# Recognition of ribosomal protein L14e by an antibody Fv

The target was L14e, a protein of the large (50S) ribosomal subunit, from a Candidatus Bathyarchaeota archaeon.

Target sequence: MPRDVLRPGRICMITRGRDRGKKCVIVGVVDDSHVLVTGPKELNGVKRGRKNIIHLMPLDETVKIRVNSRDETVLAAIEKSGLKQFMTELVRIEKPR

Starting antibody: VH: QVQLQQSGAEVKKPGESLKISCEASGYTFTDHLIGWVRQMPGKGLEWMGIIDPGDSATRYSPPFQGQVTITADRSITTAYLEWSSLKASDTAMYYCARTNKKSGYLTYAPWGQGTLVTVSS VL: DIQMTQSPDSLAVSLGERATINCESSQTLRDSGSGRNYLAWYQQKPGQPPKLLISWGSTRASGVPDRFSGSGSGTSFTLTISSLQAEDVAVYYCQQVYLPPTTFGQGTRLEIK

A model of the two together, with the target as the first chain:
């Protein structure tokens, strides 16, 4: 998965762990394998934290933020973009058995 | 020289377990991802999944989720593909391949030589 | 998932002639931010593992002869062998590396006519 696609402001679905199926905003790059993301927590329960890029699925939606924006700023950008409800909707996950 | 050396061919019966290996050399093992690709006899390439050896994070293609396990051992720079119970339909050539880097444009080079797995009763 | 469809499924081309293989994706492989096409081509000779030929839709990998070229953008891509050699008998695969899971085309078998 290319990091060029996983830039600050990109909205992704989380594909693993406790937050599976929830959406997040990329806020920064940590290293070659990891990015910093947030829901933010007050919006959809996704705490600010690092994720391995192989556990993210990029979505078409983006918001305009600066690198490492605080959660309050990210929430404001989501609201300005009209994406507040979008960020709270769980992605339907189709799994083969 | 960057090399991926796979374990030898296997002949198995349905229901048996199997773990095949892919030993990496010539580069820093944790700087690249390792993927596994299946090629059934006479068929094309199917991506099975990938592992980040740095933190053992994995991602599987949906048809393979729950069907195989990908692991890595950093101490011997080796990735593994494992079945708990083989089926005849698992008969195929299995390749490991290294990504060109951990992020950005992720193509595979080099590839291992392949491990032929034959499952028949 | 992004589906990758190659055409033709097979072709026979005379030595020294041009071979053309097409690959279409079910959605764009061009990232609007970077402007790059996330498409690769591989060659698999009989009894061998695949070998990377082309990255970024058009960039030859190290050691790949000049007769191999890639072109196209977005959803439609072409691999061209300008003067077919005997050693080019192989199956050719396109691969999208844009969105997970990465997917391959079904392959195109190239033979000498």
């Amino acid at each position: 998965m290319p990091r060029d696609v996983l830039r600050p402001g990109r909205i992704c679905m989380i594909t693993r762990g406790r937050d599976r199926g929830k959406k997040c905003v990329i806020v920064g790059v940590v290293d070659d394998s990891h990015v910093l993301v947030t829901g933010p927590k007050e919006l959809n329960g996704v705490k600010r934290g690092r994720k391995n890029i192989i556990h993210l699925m990029p979505l078409d939606e983006t918001v305009k933020i600066r690198v490492n924006s605080r959660d309050e700023t990210v929430l404001a950008a989501i609201e300005k973009s009209g994406l507040k409800q979008f960020m709270t909707e769980l992605v339907r996950i189709e799994k083969p058995r | 020289q960057v090399q991926l050396q796979q374990s030898g061919a296997e002949v198995k019966k349905p229901g048996e377990s199997l773990k095949i290996s892919c030993e990496a050399s010539g580069y820093t093992f944790t700087d690249h991802l390792i993927g596994w690709v299946r090629q059934m006899p006479g068929k094309g390439l199917e991506w099975m999944g990938i592992i980040d050896p740095g933190d053992s994070a994995t991602r599987y293609s949906p048809p393979f989720q729950g069907q195989v396990t990908i692991t890595a051992d950093r101490s011997i720079t080796t990735a593994y593909l494992e079945w708990s119970s083989l089926k005849a339909s698992d008969t195929a050539m299995y390749y490991c391949a290294r990504t060109n880097k951990k992020s950005g444009y992720l193509t595979y080079a080099p590839w291992g030589q392949g491990t032929l797995v034959t499952v028949s009763s | 998932d992004i589906q990758m469809t190659q055409s033709p499924d097979s072709l026979a081309v005379s030595l020294g002639e041009r071979a053309t293989i097409n690959c279409e994706s079910s959605q764009t492989l061009r990232d609007s931010g970077s402007g790059r096409n996330y498409l690769a081509w591989y060659q698999q000779k009989p009894g061998q593992p695949p070998k990377l030929l082309i990255s970024w839709g058009s960039t030859r990998a190290s050691g790949v002869p000049d007769r191999f070229s890639g072109s196209g953008s977005g959803t439609s891509f072409t691999l061209t062998i300008s003067s077919l050699q005997a050693e080019d008998v192989a199956v050719y695969y396109c691969q999208q590396v844009y969105l997970p899971p990465t997917t391959f085309g079904q392959g195109t078998r190239l033979e000498i006519k």

The site combined the target's N-terminal segment, a polar patch from Asp32 to His34, and a partly hydrophobic stretch from Asn52 to Pro58. Antibody residues are marked HC (heavy chain) or LC (light chain) and numbered sequentially along each chain; target residues carry no prefix. All structures and outcomes were computed from models of the interface rather than measured.

## The contacts around Asn52 and the N-terminal segment

The first design changed HC Leu33, which grazed Ile54, to Lys, and HC Asp55, which hydrogen-bonded to His34 and Asn52, to Tyr. Predicted affinity fell far below that of the starting antibody. The complex could not be modelled reliably, but a charge beside Ile54 and the loss of a compact hydrogen-bond acceptor were both plausible costs.

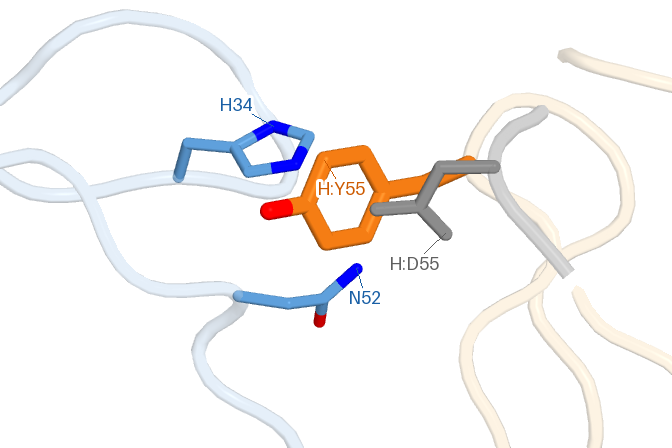
HC Asp55 to Tyr is overlaid on the earlier pose near His34 and Asn52, with the old side chain gray, the new one orange and target residues blue. Throughout, dashed lines are the polar contacts of just the one model drawn; the discussion ignores those that don't recur across predictions.

The next design changed HC Lys102 to His and LC Tyr38 to Lys. The lysine had rested against Asp32, while the tyrosine had touched Pro2 and hydrogen-bonded to Asp4. The modelled interaction became much weaker. No trustworthy pose emerged to explain why, and the starting antibody remained the running best.

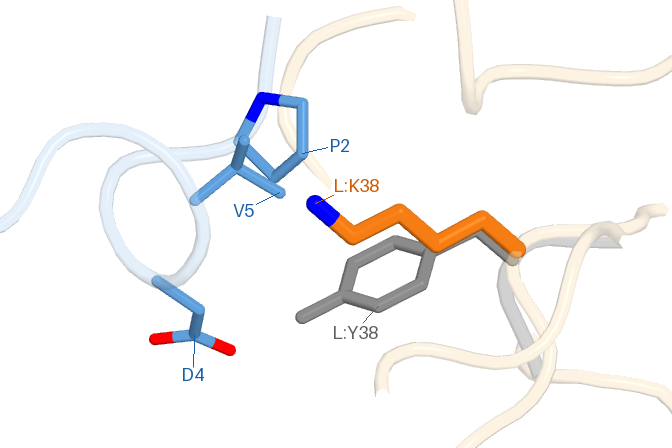
LC Tyr38 to Lys is overlaid on the earlier pose beside Pro2, Asp4 and Val5.

HC Leu33, at the edge of Ile54, and LC Leu99, against Pro58, were then both changed to Phe. Predicted affinity rose, and this design became the running best. HC Phe33 lay against Ser33, Ile53 and Ile54, while LC Phe99 kept the Pro58 contact. Elsewhere, HC Lys101 engaged Asp32 and Ser33, and LC Ser34 hydrogen-bonded to Asp4. The broader rings probably covered the surface more fully, although their contributions could not be separated.

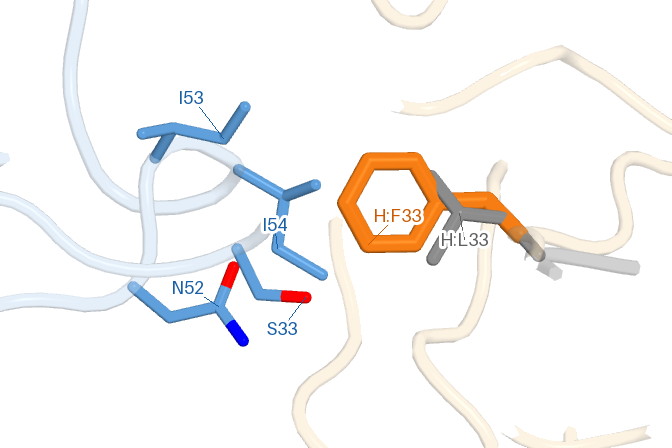
HC Leu33 to Phe is shown with Ser33, Asn52, Ile53 and Ile54.

## The third hypervariable loops and their surroundings

On that background, HC Ser103, which brushed Pro2, became Asn, and HC Tyr108, which had no lasting target contact, became Leu. The pair was predicted to stabilize the complex and was carried forward into the running best. Neither new residue held a contact, but HC Lys102 gained a salt bridge to Asp32, the HC Thr58 backbone bonded to Arg16, and LC Phe99 reached Met57. HC Arg59 lost its bond to the Leu56 backbone. The benefit was presumably indirect, perhaps through loop shape.

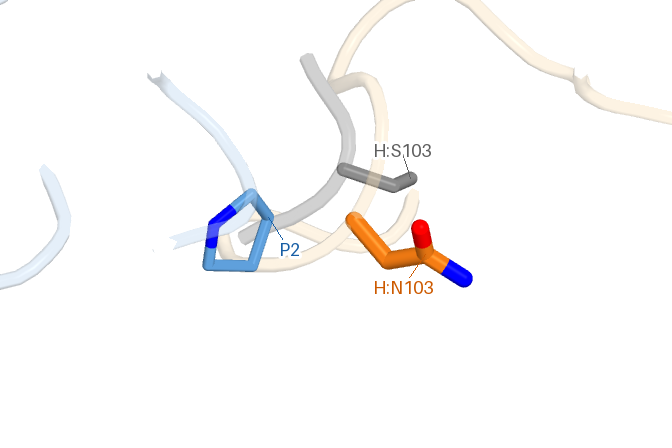
HC Ser103 to Asn is shown with Pro2.

The following design combined HC Asp31 to Asn with LC Pro100 to Phe. The aspartate had no regular target partner, and the proline only skimmed Ile54 and Leu56. The result was computed to be strongly unfavorable. Neither replacement engaged the target, the pose shifted, and the Asp32 salt bridge and the backbone bond to Arg16 disappeared. Proline restricts its backbone, so its removal may have altered the loop.

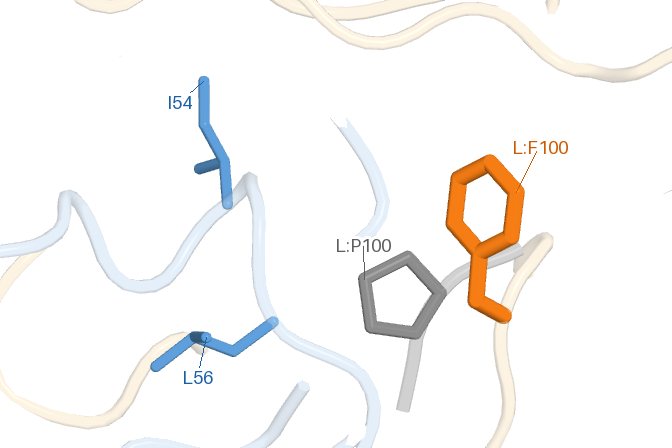
LC Pro100 to Phe is shown with Ile54 and Leu56.

LC Pro100 to Phe was next paired with LC Gly57 to Asp, at a position without steady target contact. Predicted affinity dropped steeply relative to the running best. Neither new side chain found a partner, HC Tyr105 left Leu6, and LC Asp31 lost its salt bridge to Arg10, suggesting a disturbance transmitted through the loops.

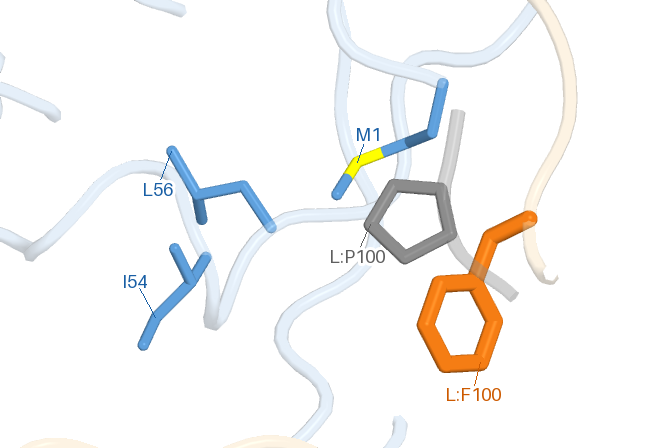
LC Pro100 to Phe in this design appears beside Ile54 and Leu56.

Another design joined LC Pro100 to Phe with LC Ser32 to Leu; the serine had made no persistent contact. This was predicted to diminish binding greatly. Both replacements stayed unengaged. HC Arg59 regained its Leu56 bond but stopped packing against Ile54, and the Asp32 salt bridge was lost, again pointing to an indirect effect.

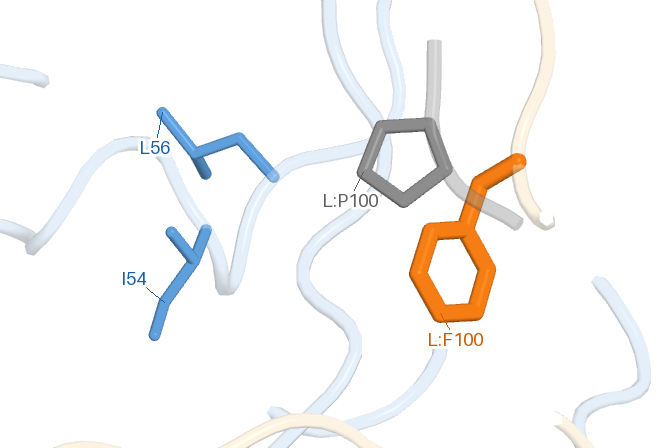
Ile54 and Leu56 are drawn with the LC Pro100 to Phe substitution.

HC Phe33, which covered Ser33, Ile53 and Ile54, was then changed to Gln, and the noncontacting HC Gly104 to Val. The modelled interaction weakened sharply. Glutamine only grazed the ring's former partners, and although valine reached Ile54, HC Tyr105 lost contact with it. Like the leucine and lysine results, this was consistent with a preference for a broad nonpolar group at HC position 33, though losing glycine's flexibility could also have mattered.

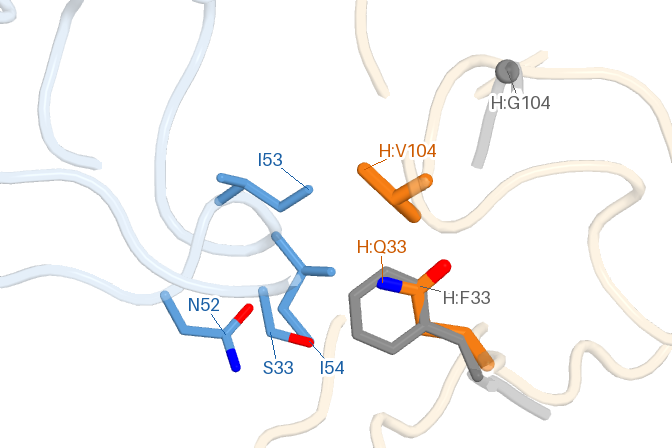
HC Phe33 to Gln and HC Gly104 to Val are shown with Ser33, Asn52, Ile53 and Ile54.

HC Lys101 lay against Asp32 and hydrogen-bonded to Ser33. Changing it to Phe, together with LC Pro100 to Phe, was predicted to destabilize the complex severely. No dependable pose was obtained. A phenyl ring cannot supply lysine's hydrogen bond, but either substitution could have been responsible.

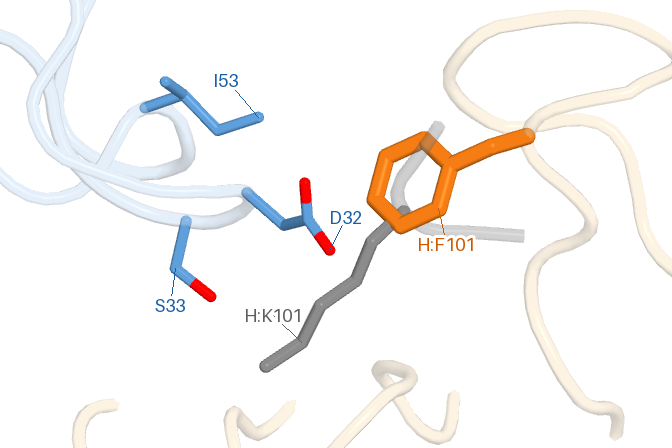
HC Lys101 to Phe is overlaid on the earlier pose near Asp32, Ser33 and Ile53.

LC Tyr98, which rested on Val5, was next changed to Phe alongside LC Pro100 to Phe. A large fall in predicted affinity followed. LC Phe98 merely brushed Met1 and Pro2, LC Phe100 held no contact, and the Asp32 salt bridge disappeared. The loop may have settled differently without the proline or the tyrosine hydroxyl.

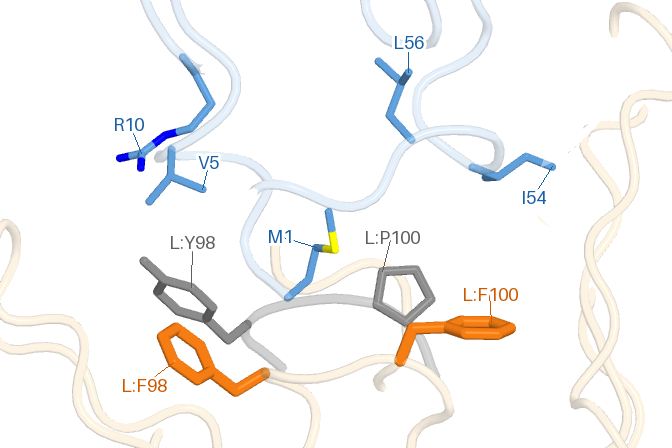
LC Tyr98 to Phe and LC Pro100 to Phe are shown with Met1, Val5, Arg10, Ile54 and Leu56.

HC Asn100, which lacked a stable target contact, became Arg in a further design containing LC Pro100 to Phe. The combination was computed to be highly unfavorable. Arginine found no partner and phenylalanine only grazed Met1, while the Asp32 salt bridge and the HC Tyr105 contacts with Leu6 and Ile53 were lost. The proline substitution was the common suspect across these pairings, although it was never tested alone.

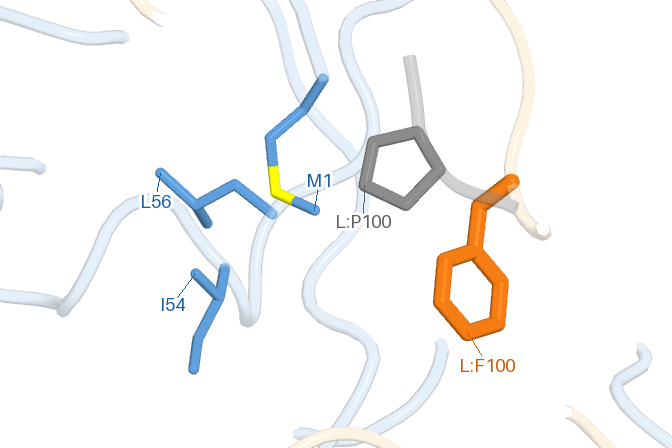
LC Pro100 to Phe is shown with Met1, Ile54 and Leu56.

## The second heavy-chain loop along Asn52 to His55

HC Ile50 and HC Arg59 both touched Ile54; the arginine also bonded to its backbone and lay against Thr15. When both became Tyr, the modelled interaction was far weaker than in the running best. HC Tyr50 still met Ile54, but HC Tyr59 made only glancing contacts, and the HC Thr58 backbone bond to His55 was lost. The rigid rings may have disrupted hydrogen bonding along this edge.

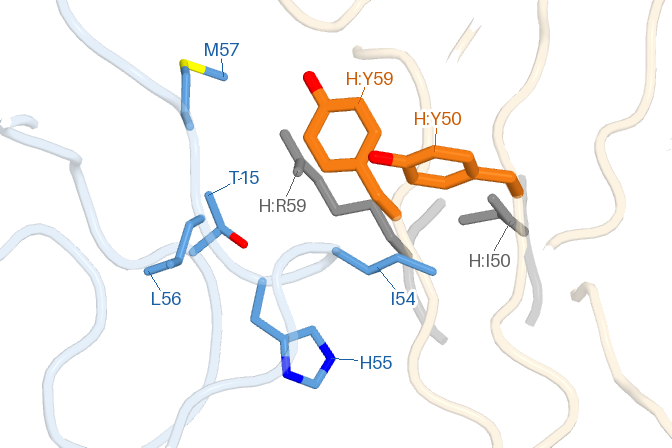
HC Arg59 to Tyr and HC Ile50 to Tyr are shown with Thr15 and Ile54 through Met57.

HC Arg59 was then changed to Lys, while LC Tyr98, the neighbor of Val5, became Arg. Predicted affinity fell. Lysine kept the packing against Ile54 but neither the backbone bond nor the Thr15 contact. LC Arg98 formed a salt bridge with Asp60, whereas LC Asp31 lost its bridge to Arg7. Since neither tyrosine nor lysine reproduced the backbone bond, arginine's guanidinium group appeared well suited to HC position 59.

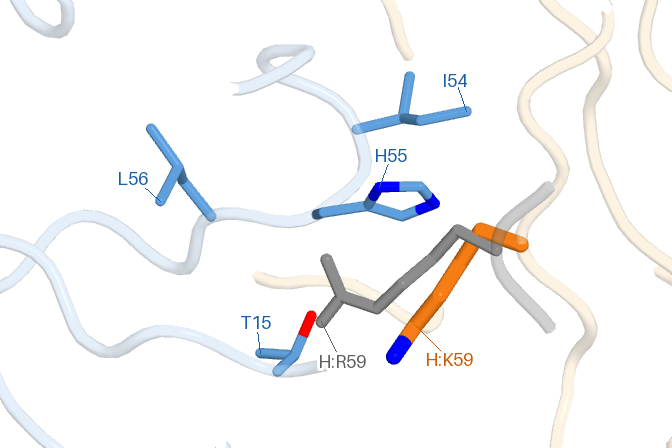
HC Arg59 to Lys is shown with Thr15, Ile54, His55 and Leu56.

The next design changed HC Ala57, against Asn52, to Thr, and LC Arg36, lightly touching Asp4, to His. It was predicted to diminish binding. Yet threonine added contacts with Ile54 and His55, and histidine met Met1 and hydrogen-bonded to Asp4. Arg16 exchanged its bond to the HC Thr58 backbone for one to HC Gln65. These contacts did not clearly explain the decline.

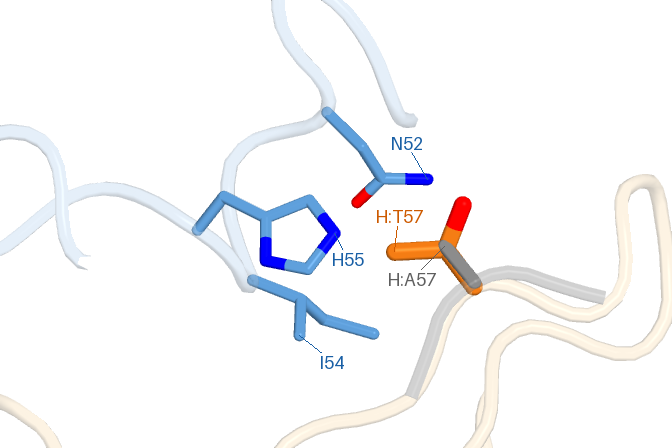
HC Ala57 to Thr is shown with Asn52, Ile54 and His55.

HC Asp55, the partner of His34 and Asn52, was changed to His, and HC Lys101, the partner of Asp32 and Ser33, to Ser. The pair was predicted to destabilize the complex greatly, and its pose was uncertain. As with tyrosine earlier, a ring may have been a poor replacement for the small carboxylate, though shortening the lysine could also have contributed.

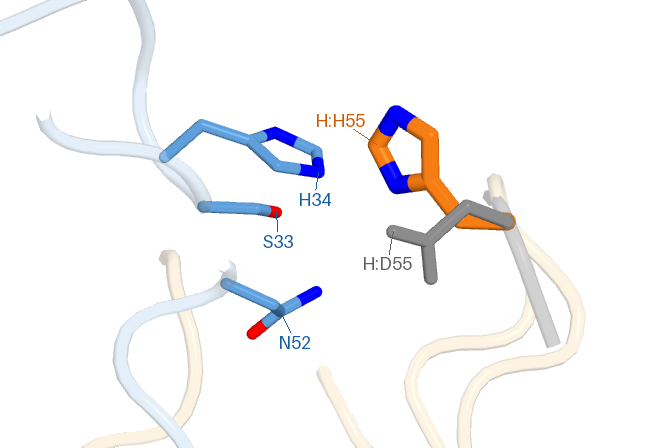
HC Asp55 to His is overlaid on the earlier pose beside Ser33, His34 and Asn52.

## The interface as a whole

The best design overall was the fourth, carrying HC Leu33 to Phe, HC Ser103 to Asn, HC Tyr108 to Leu and LC Leu99 to Phe. Its predicted affinity was far above that of the starting antibody, and its interface was modelled with moderate confidence.

Final antibody: VH: QVQLQQSGAEVKKPGESLKISCEASGYTFTDHFIGWVRQMPGKGLEWMGIIDPGDSATRYSPPFQGQVTITADRSITTAYLEWSSLKASDTAMYYCARTNKKNGYLTLAPWGQGTLVTVSS VL: DIQMTQSPDSLAVSLGERATINCESSQTLRDSGSGRNYLAWYQQKPGQPPKLLISWGSTRASGVPDRFSGSGSGTSFTLTISSLQAEDVAVYYCQQVYFPPTTFGQGTRLEIK

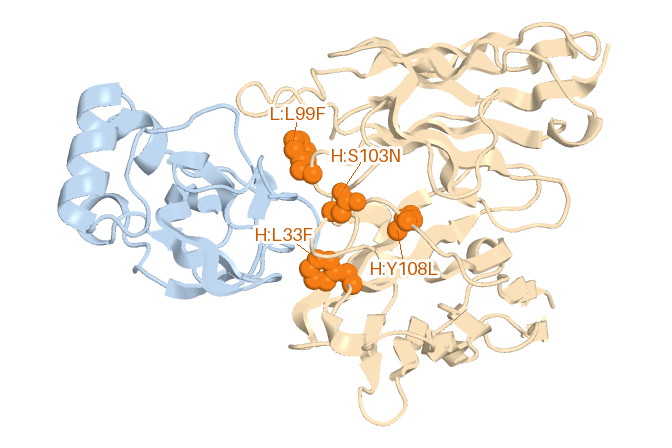
The final complex is shown with the target pale blue, the antibody pale orange and the side chains that differ from the start as orange spheres.

The predictions favored aromatic cover for the target's hydrophobic surface: HC Phe33 and HC Tyr105 over Ile53 and Ile54, LC Phe99 on Met57 and Pro58, and LC Tyr38 and LC Tyr98 on Val5. Around it they favored matched polar groups, with HC Asp52 and HC Asp55 at Asn52, HC Lys101 and HC Lys102 at Asp32, and LC Asp31 facing Arg7 and Arg10. HC Thr58 and HC Arg59 supplied hydrogen bonds involving the backbone.

Because substitutions came in pairs, individual preferences remained inferences. The predictions disfavored designs with polar residues at HC position 33, rings at HC position 55, replacements for HC Arg59, or Phe in place of LC Pro100, even though that proline hardly touched the target.